The target is a bacterial C_GCAxxG_C_C family protein.

Target sequence: MGRRQEVCGAITGGILVIGARYGSGGDGNRTATETTYARTNTLMDRFAEQHGSVICRQLLQGCNLTIADGQRHFMENDYMNRICVPCVRSVATILDDLIRQG

Starting minibinder sequence: SMSFKEKVAKIIQEIMFEAYEKYSPEEVISIAARVLVILFINFGKVTKEDLKDFPDEVREVIIEIFKKYGVEVDD

Structure prediction before any mutation:
């Protein structure tokens, strides 16, 4: 799993939810650990199916948010509304479905 | 009535829209992710402690939007 501009921040948030809800706290309940990994993989797989990638740079059509030119390109193309909002909505939907499974 | 996932999605969208007026795209995404975590970890039962690390103006926007969608913030 990447950091900074490698994995979309919405997915990172979803992964943290899964870890907090299903994690064992380091003690290592094998079933809880396996469930956490399975739920994380499902989130990433479902997200990639819907959006084509889990990688921020690919989702943003090559836009690099760590530099001013990339931030300008992001705003000029309205990627917040065109890409980021749908991505966050997808994560919320996938999380809700996963949590309802137990 | 609006399901929890629909409620979360609309809350996040409105927060992102409001934050984008003053914050960079990376900051907006970070705010959205933190709110997402807060809502799902707490099952919609949010306290002021959960929101303490946001800048005051952002925290006030979050509380207003939470109230709009029926998420109360307890002391």
């Amino acid at each position: 799993m990447g950091r900074r501009q490698e994995v979309c921040g919405a997915i990172t948030g979803g992964i943290l939810v899964i870890g907090a809800r299903y994690g064992s706290g380091g003690d290592g309940n094998r079933t809880a650990t396996e469930t956490t990994y399975a739920r994380t993989n499902t989130l990433m797989d479902r997200f990639a199916e819907q959006h084509g990638s889990v990688i921020c740079r690919q989702l943003l059509q090559g836009c690099n948010l760590t530099i001013a030119d990339g931030q300008r390109h992001f705003m000029e193309n309205d990627y917040m509304n065109r890409i980021c909002v749908p991505c966050v909505r997808s994560v919320a939907t996938i999380l809700d479905d996963l949590i309802r499974q137990g | 009535s609006m399901s929890f996932k629909e409620k979360v999605a609309k809350i996040i969208q409105e927060i992102m829209f409001e934050a984008y007026e003053k914050y960079s795209p990376e900051e907006v995404i970070s705010i959205a992710a933190r709110v997402l975590v807060i809502l799902f970890i707490n099952f919609g039962k949010v306290t002021k402690e959960d929101l303490k690390d946001f800048p005051d103006e952002v925290r006030e926007v979050i509380i207003e939007i939470f109230k709009k969608y029926g998420v109360e913030v307890d002391d």

All structures and binding effects described here are computational predictions, with no experimental measurements behind them.

## V37A

V37A shortens a residue in the binder's second helix that rests on target G13 and V17. Predicted affinity falls, and the starting design is kept. Alanine only grazes target G13, L16 and V17, while binder L36 loses target A92 and L95. In this background, the smaller side chain probably loosens the local packing.

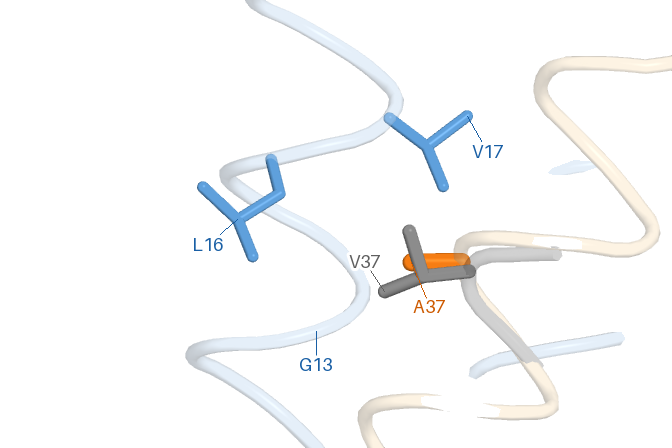
V37A beside target G13, L16 and V17, with the old side chain gray, the new one orange and target residues blue. Each close-up shows one of several predicted models, with close polar atoms joined by dashes; the discussion ignores those that don't recur across predictions.

## Y20I

In the binder's first helix, Y20I replaces a tyrosine lying against target F74 and M80. The variant is predicted to bind more weakly than the starting design. Isoleucine trades both partners for target M75, which alone seems a poor substitute.

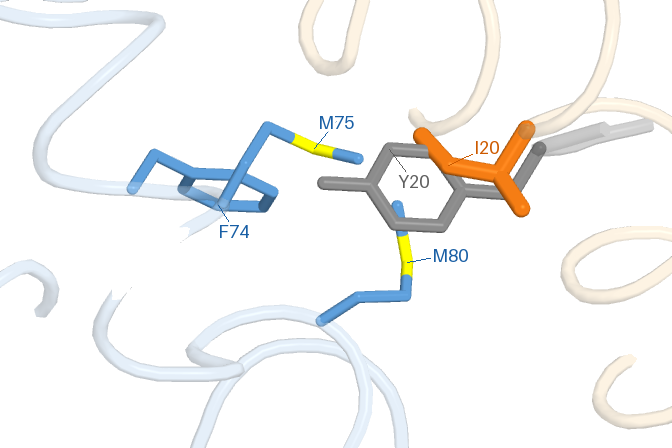
Y20I with target F74, M75 and M80.

## I29M

I29M alters a second-helix residue that touches target G9 and C84. Predicted affinity rises, making this the best design so far. Methionine contacts target A10, C84 and V88, and binder V37 gains target L16. A longer, unbranched side chain probably reaches this nonpolar surface more easily.

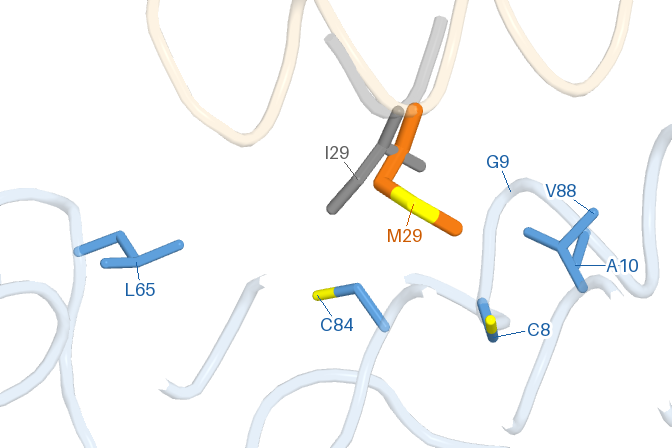
I29M among target C8, G9, A10, L65, C84 and V88.

## M29K

M29K puts lysine where the new methionine meets target A10, C84 and V88. Predicted affinity is far lower, so methionine stays. Lysine retains only C84, and binder M16 and L36 also lose contacts. Both side chains are long and flexible, so the likely cost is placing a charge in nonpolar surroundings.

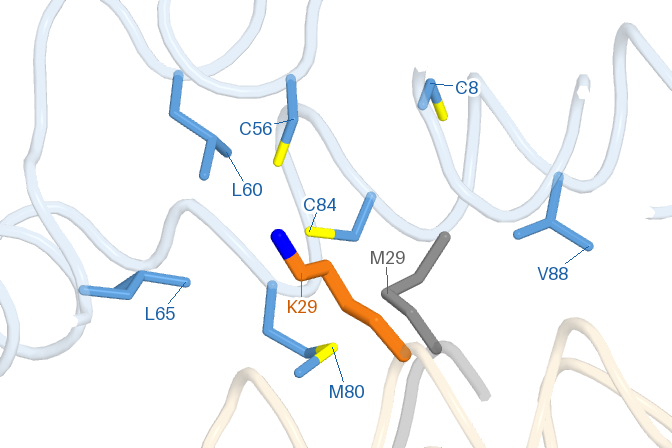
M29K among target C8, C56, L60, L65, M80, C84 and V88.

## F4L, I12R, M16Q and A33M

This variant combines F4L, I12R and M16Q in the first helix with A33M in the second. Binder I12 touches target V88, and M16 spans target C84, V85 and V88. More lightly, F4 brushes target D96, and A33 target G9 and G13.

Predicted affinity decreases sharply, and the mutations are dropped. No reliable bound arrangement emerges. Charged and polar groups facing target V88 are a plausible cause, though no single mutation can be blamed.

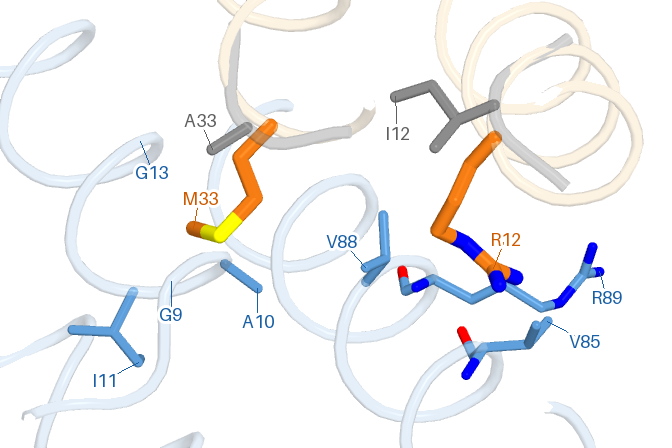
A33M and I12R laid onto the earlier design's pose, with target G9, A10, I11, G13, V85, V88 and R89.

## A33I

A33I enlarges the alanine that skims target G9 and G13. Predicted affinity is about the same, and alanine remains. Isoleucine settles against target G9 and A10, but the binder loses contacts with target L65, F74 and L95, perhaps cancelling the local gain.

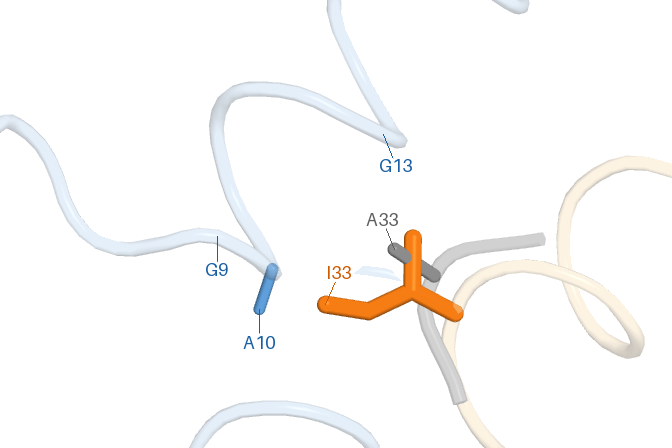
A33I with target G9, A10 and G13.

## K5G, Q13H, L36F and V37L

In the first helix, K5G removes a lysine that touches target T93 and D96 and forms a salt bridge with D97. Q13H replaces a glutamine that contacts target V85 and hydrogen-bonds to R89. In the second helix, L36F changes the residue against target V91, A92 and L95, and V37L the one against target G13, L16 and V17.

The variant is predicted to bind much more weakly and is set aside. Its placement on the target is uncertain. Lost polar contacts, a helix loosened by glycine and crowding by larger side chains could each contribute.

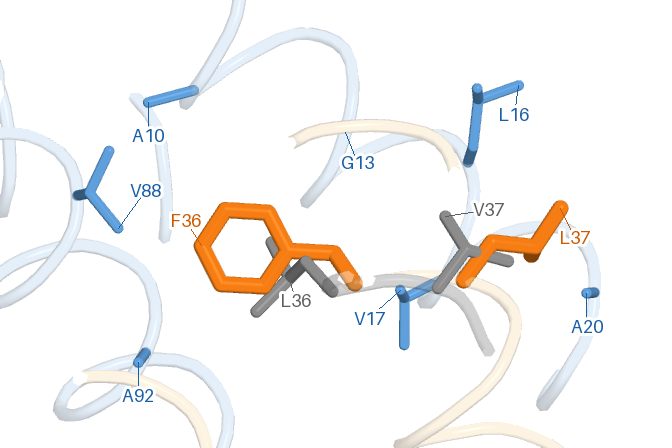
L36F and V37L with target A10, G13, L16, V17, A20, V88 and A92.

## A33G

A33G removes the methyl group that lightly touches target G9 and G13. Predicted affinity increases, and A33G joins I29M in the best design so far. Glycine only grazes target G9, A10 and G13, but binder E26 gains target R3, and I41 gains target V17. Glycine usually costs helix stability, yet here it may let the helix sit better on a glycine-rich surface.

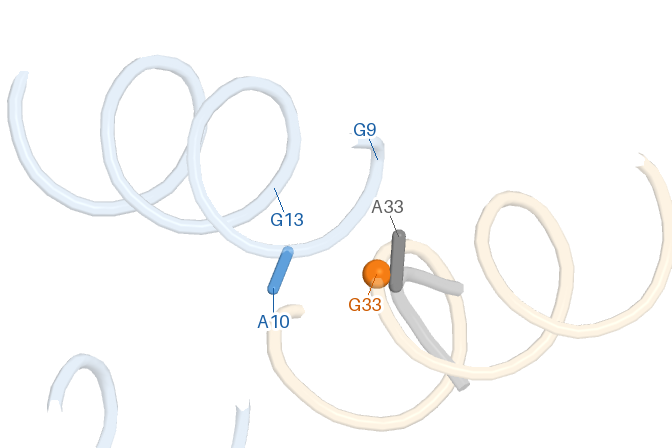
A33G opposite target G9, A10 and G13.

## Q13Y

Q13Y replaces the first-helix glutamine that touches target V85 and hydrogen-bonds to R89. Predicted affinity is lower, so glutamine is retained. Tyrosine keeps the V85 contact without the hydrogen bond, and contacts with target T93 and L95 disappear elsewhere. The amide probably suits the arginine better than a bulky ring does.

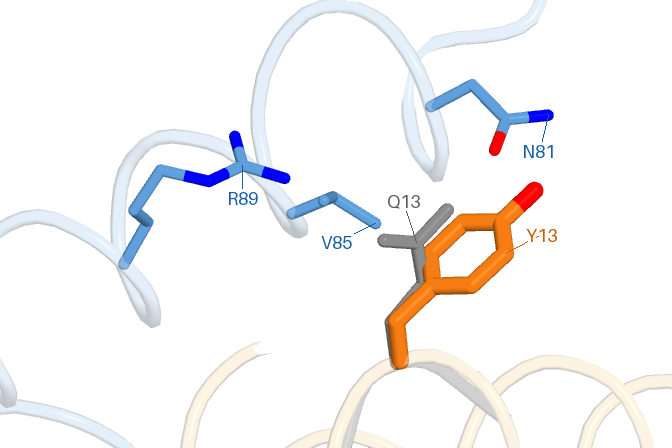
Q13Y with target N81, V85 and R89.

## A9I, I12L, Y20I and V37A

A9I, I12L and Y20I change first-helix residues that touch target R89, V88, and the F74 and M80 pair, respectively. V37A shortens the second-helix residue against target G13, L16 and V17. Predicted affinity is higher, and all four mutations are carried forward.

Binder I9 adds target A92, L12 keeps target V88, and M16 gains target M80, although contacts with target R3, L95 and D96 are lost elsewhere. Y20I and V37A each lower predicted affinity in the starting design, but now I20 reaches both target M75 and M80, and A37 sits against target G13 and L16. The surrounding mutations may seat the helices so that smaller residues fit, though individual contributions cannot be separated.

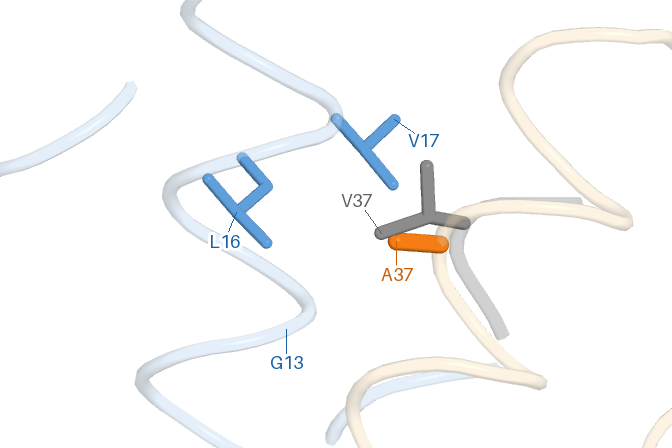
V37A with target G13, L16 and V17.

## I9T, I20L, M29E and A37V

I9T and I20L alter first-helix residues, one touching target R89 and A92, the other M75 and M80. In the second helix, M29E changes the residue against target C84 and V88, and A37V the one against target G13 and L16. Predicted affinity falls steeply, and none is kept.

Glutamate leaves target C84 and V88 for C8 and G9, hydrogen-bonding to the G9 backbone. Threonine loses target A92, while leucine preserves the old contacts and valine adds target V17. Given M29K, charge at position 29 is the leading suspect, but this variant does not isolate it.

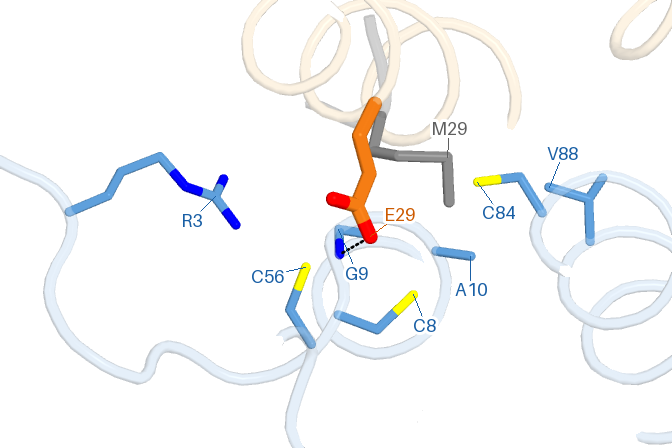
M29E among target R3, C8, G9, A10, C56, C84 and V88.

## E26Q

E26Q neutralizes a glutamate that leans on target L65 from early in the second helix. Predicted affinity hardly moves, and glutamate stays. Glutamine keeps that contact and adds a hydrogen bond to target E6, which may merely replace bonds to water.

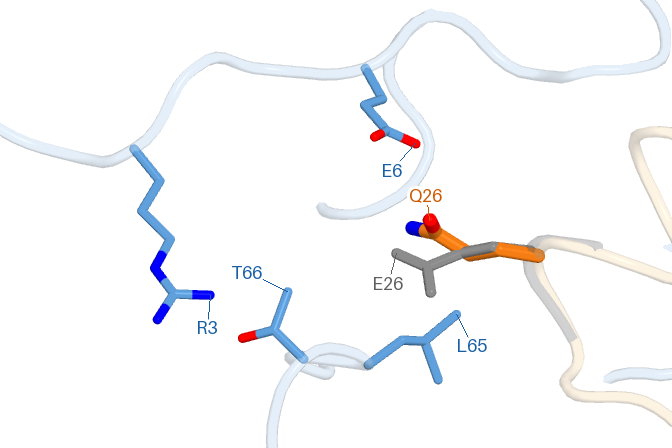
E26Q with target R3, E6, L65 and T66.

## G44A

G44A adds a methyl group to a binder loop residue with no lasting target contact. Predicted affinity is essentially unchanged, and glycine is kept. Alanine also finds no steady partner, which probably explains the indifference.

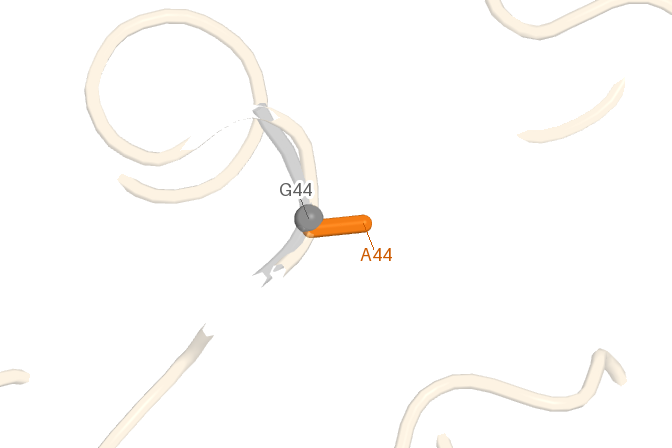
G44A, with no target residue near enough to draw.

## S30N

S30N lengthens a second-helix serine that lacks a consistent partner on the target. The variant is predicted to bind about as tightly as the best design so far and is not adopted. Asparagine brushes target M1 and G9, and binder F40 regains target D96, gains apparently too small to matter.

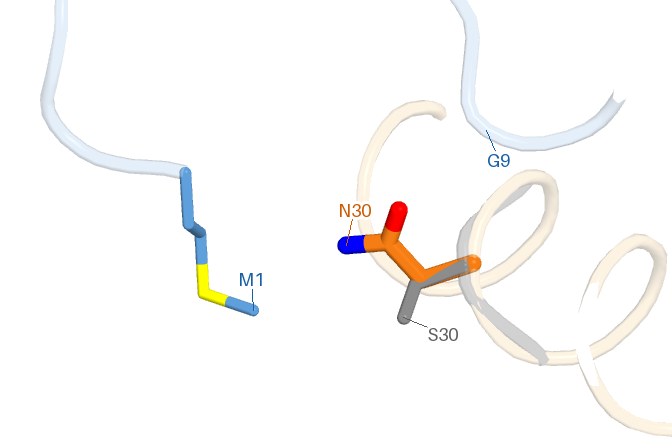
S30N near target M1 and G9.

## F17Q

F17Q replaces a first-helix phenylalanine that makes no persistent target contact. Predicted affinity stays about level, so phenylalanine remains. Glutamine hydrogen-bonds to target N81, binder F40 gains target D96, and F43 gains target R21 and I99. These added contacts do not explain the flat outcome.

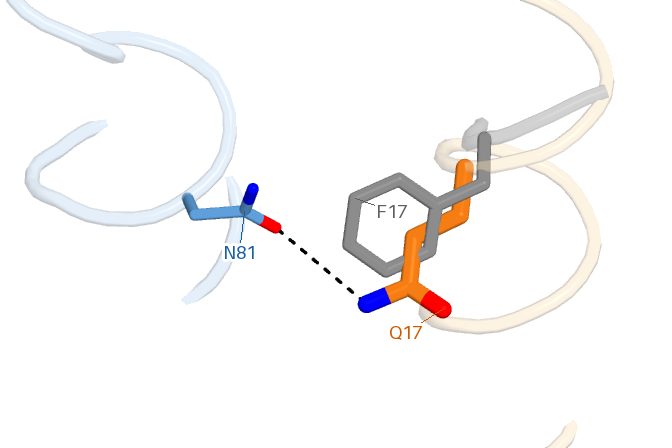
F17Q beside target N81.

## P25K, A32V, L36F and F40I

P25K, A32V, L36F and F40I all lie in the second helix. Binder P25 rests on target L65 and F74, A32 skims target V88, L36 touches target V91, and F40 spans target V17, A92, L95 and I99.

Predicted affinity decreases greatly, and the variant is discarded. It cannot be placed on the target with confidence, so crowding and lost packing are only possibilities. L36F appears in another large predicted loss but is never tested alone.

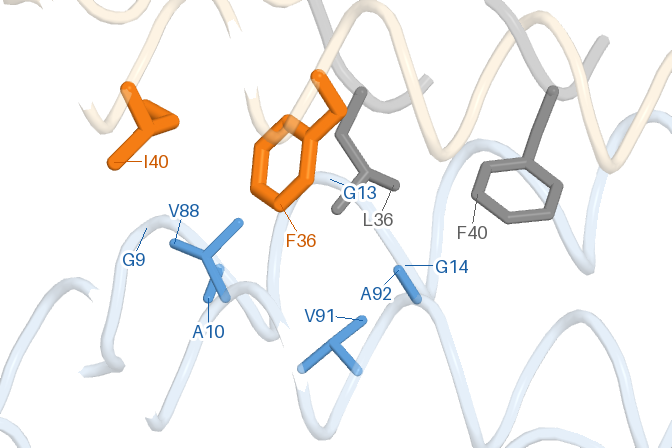
L36F and F40I with target G9, A10, G13, G14, V88, V91 and A92.

## What the target wants

The best design overall carries A9I, I12L, Y20I, I29M, A33G and V37A. It is predicted to bind far more tightly than the starting design, through a confidently modelled interface.

Final sequence: SMSFKEKVIKILQEIMFEAIEKYSPEEVMSIAGRVLAILFINFGKVTKEDLKDFPDEVREVIIEIFKKYGVEVDD

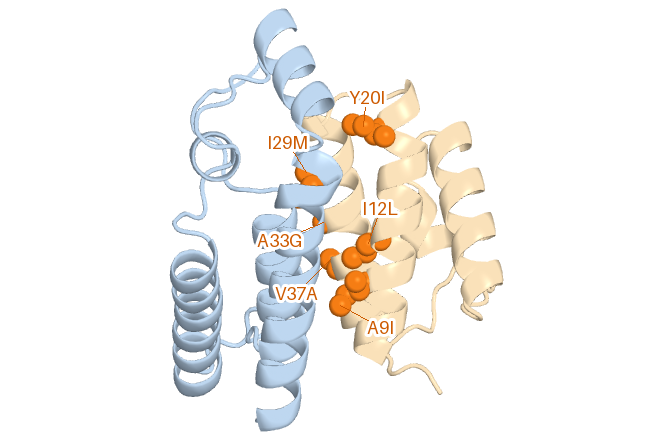
The whole final complex, with the target pale blue, the binder pale orange and side chains that differ from the start as orange spheres.

The predictions favor two binder helices presenting a mostly nonpolar face. On the first, hydrophobic residues at 9, 12, 16 and 20 cover the target from A92 through V88, V85 and C84 to M80 and M75, while glutamine at 13 hydrogen-bonds to target R89. On the second, they favor flexible, uncharged methionine at 29 against target C84 and V88, and glycine at 33 opposite target G9 and G13. Binder P25, L36, F40 and I41 extend the nonpolar contact, though their individual worth is untested. Isoleucine at 20 and alanine at 37 are favored only as part of a combination.

The predictions argue against charge at 29 and tyrosine at 13 and, less certainly, against polar residues at 12 and 16 or phenylalanine at 36. Extra hydrogen bonds from 17 or 26 bring no clear predicted gain.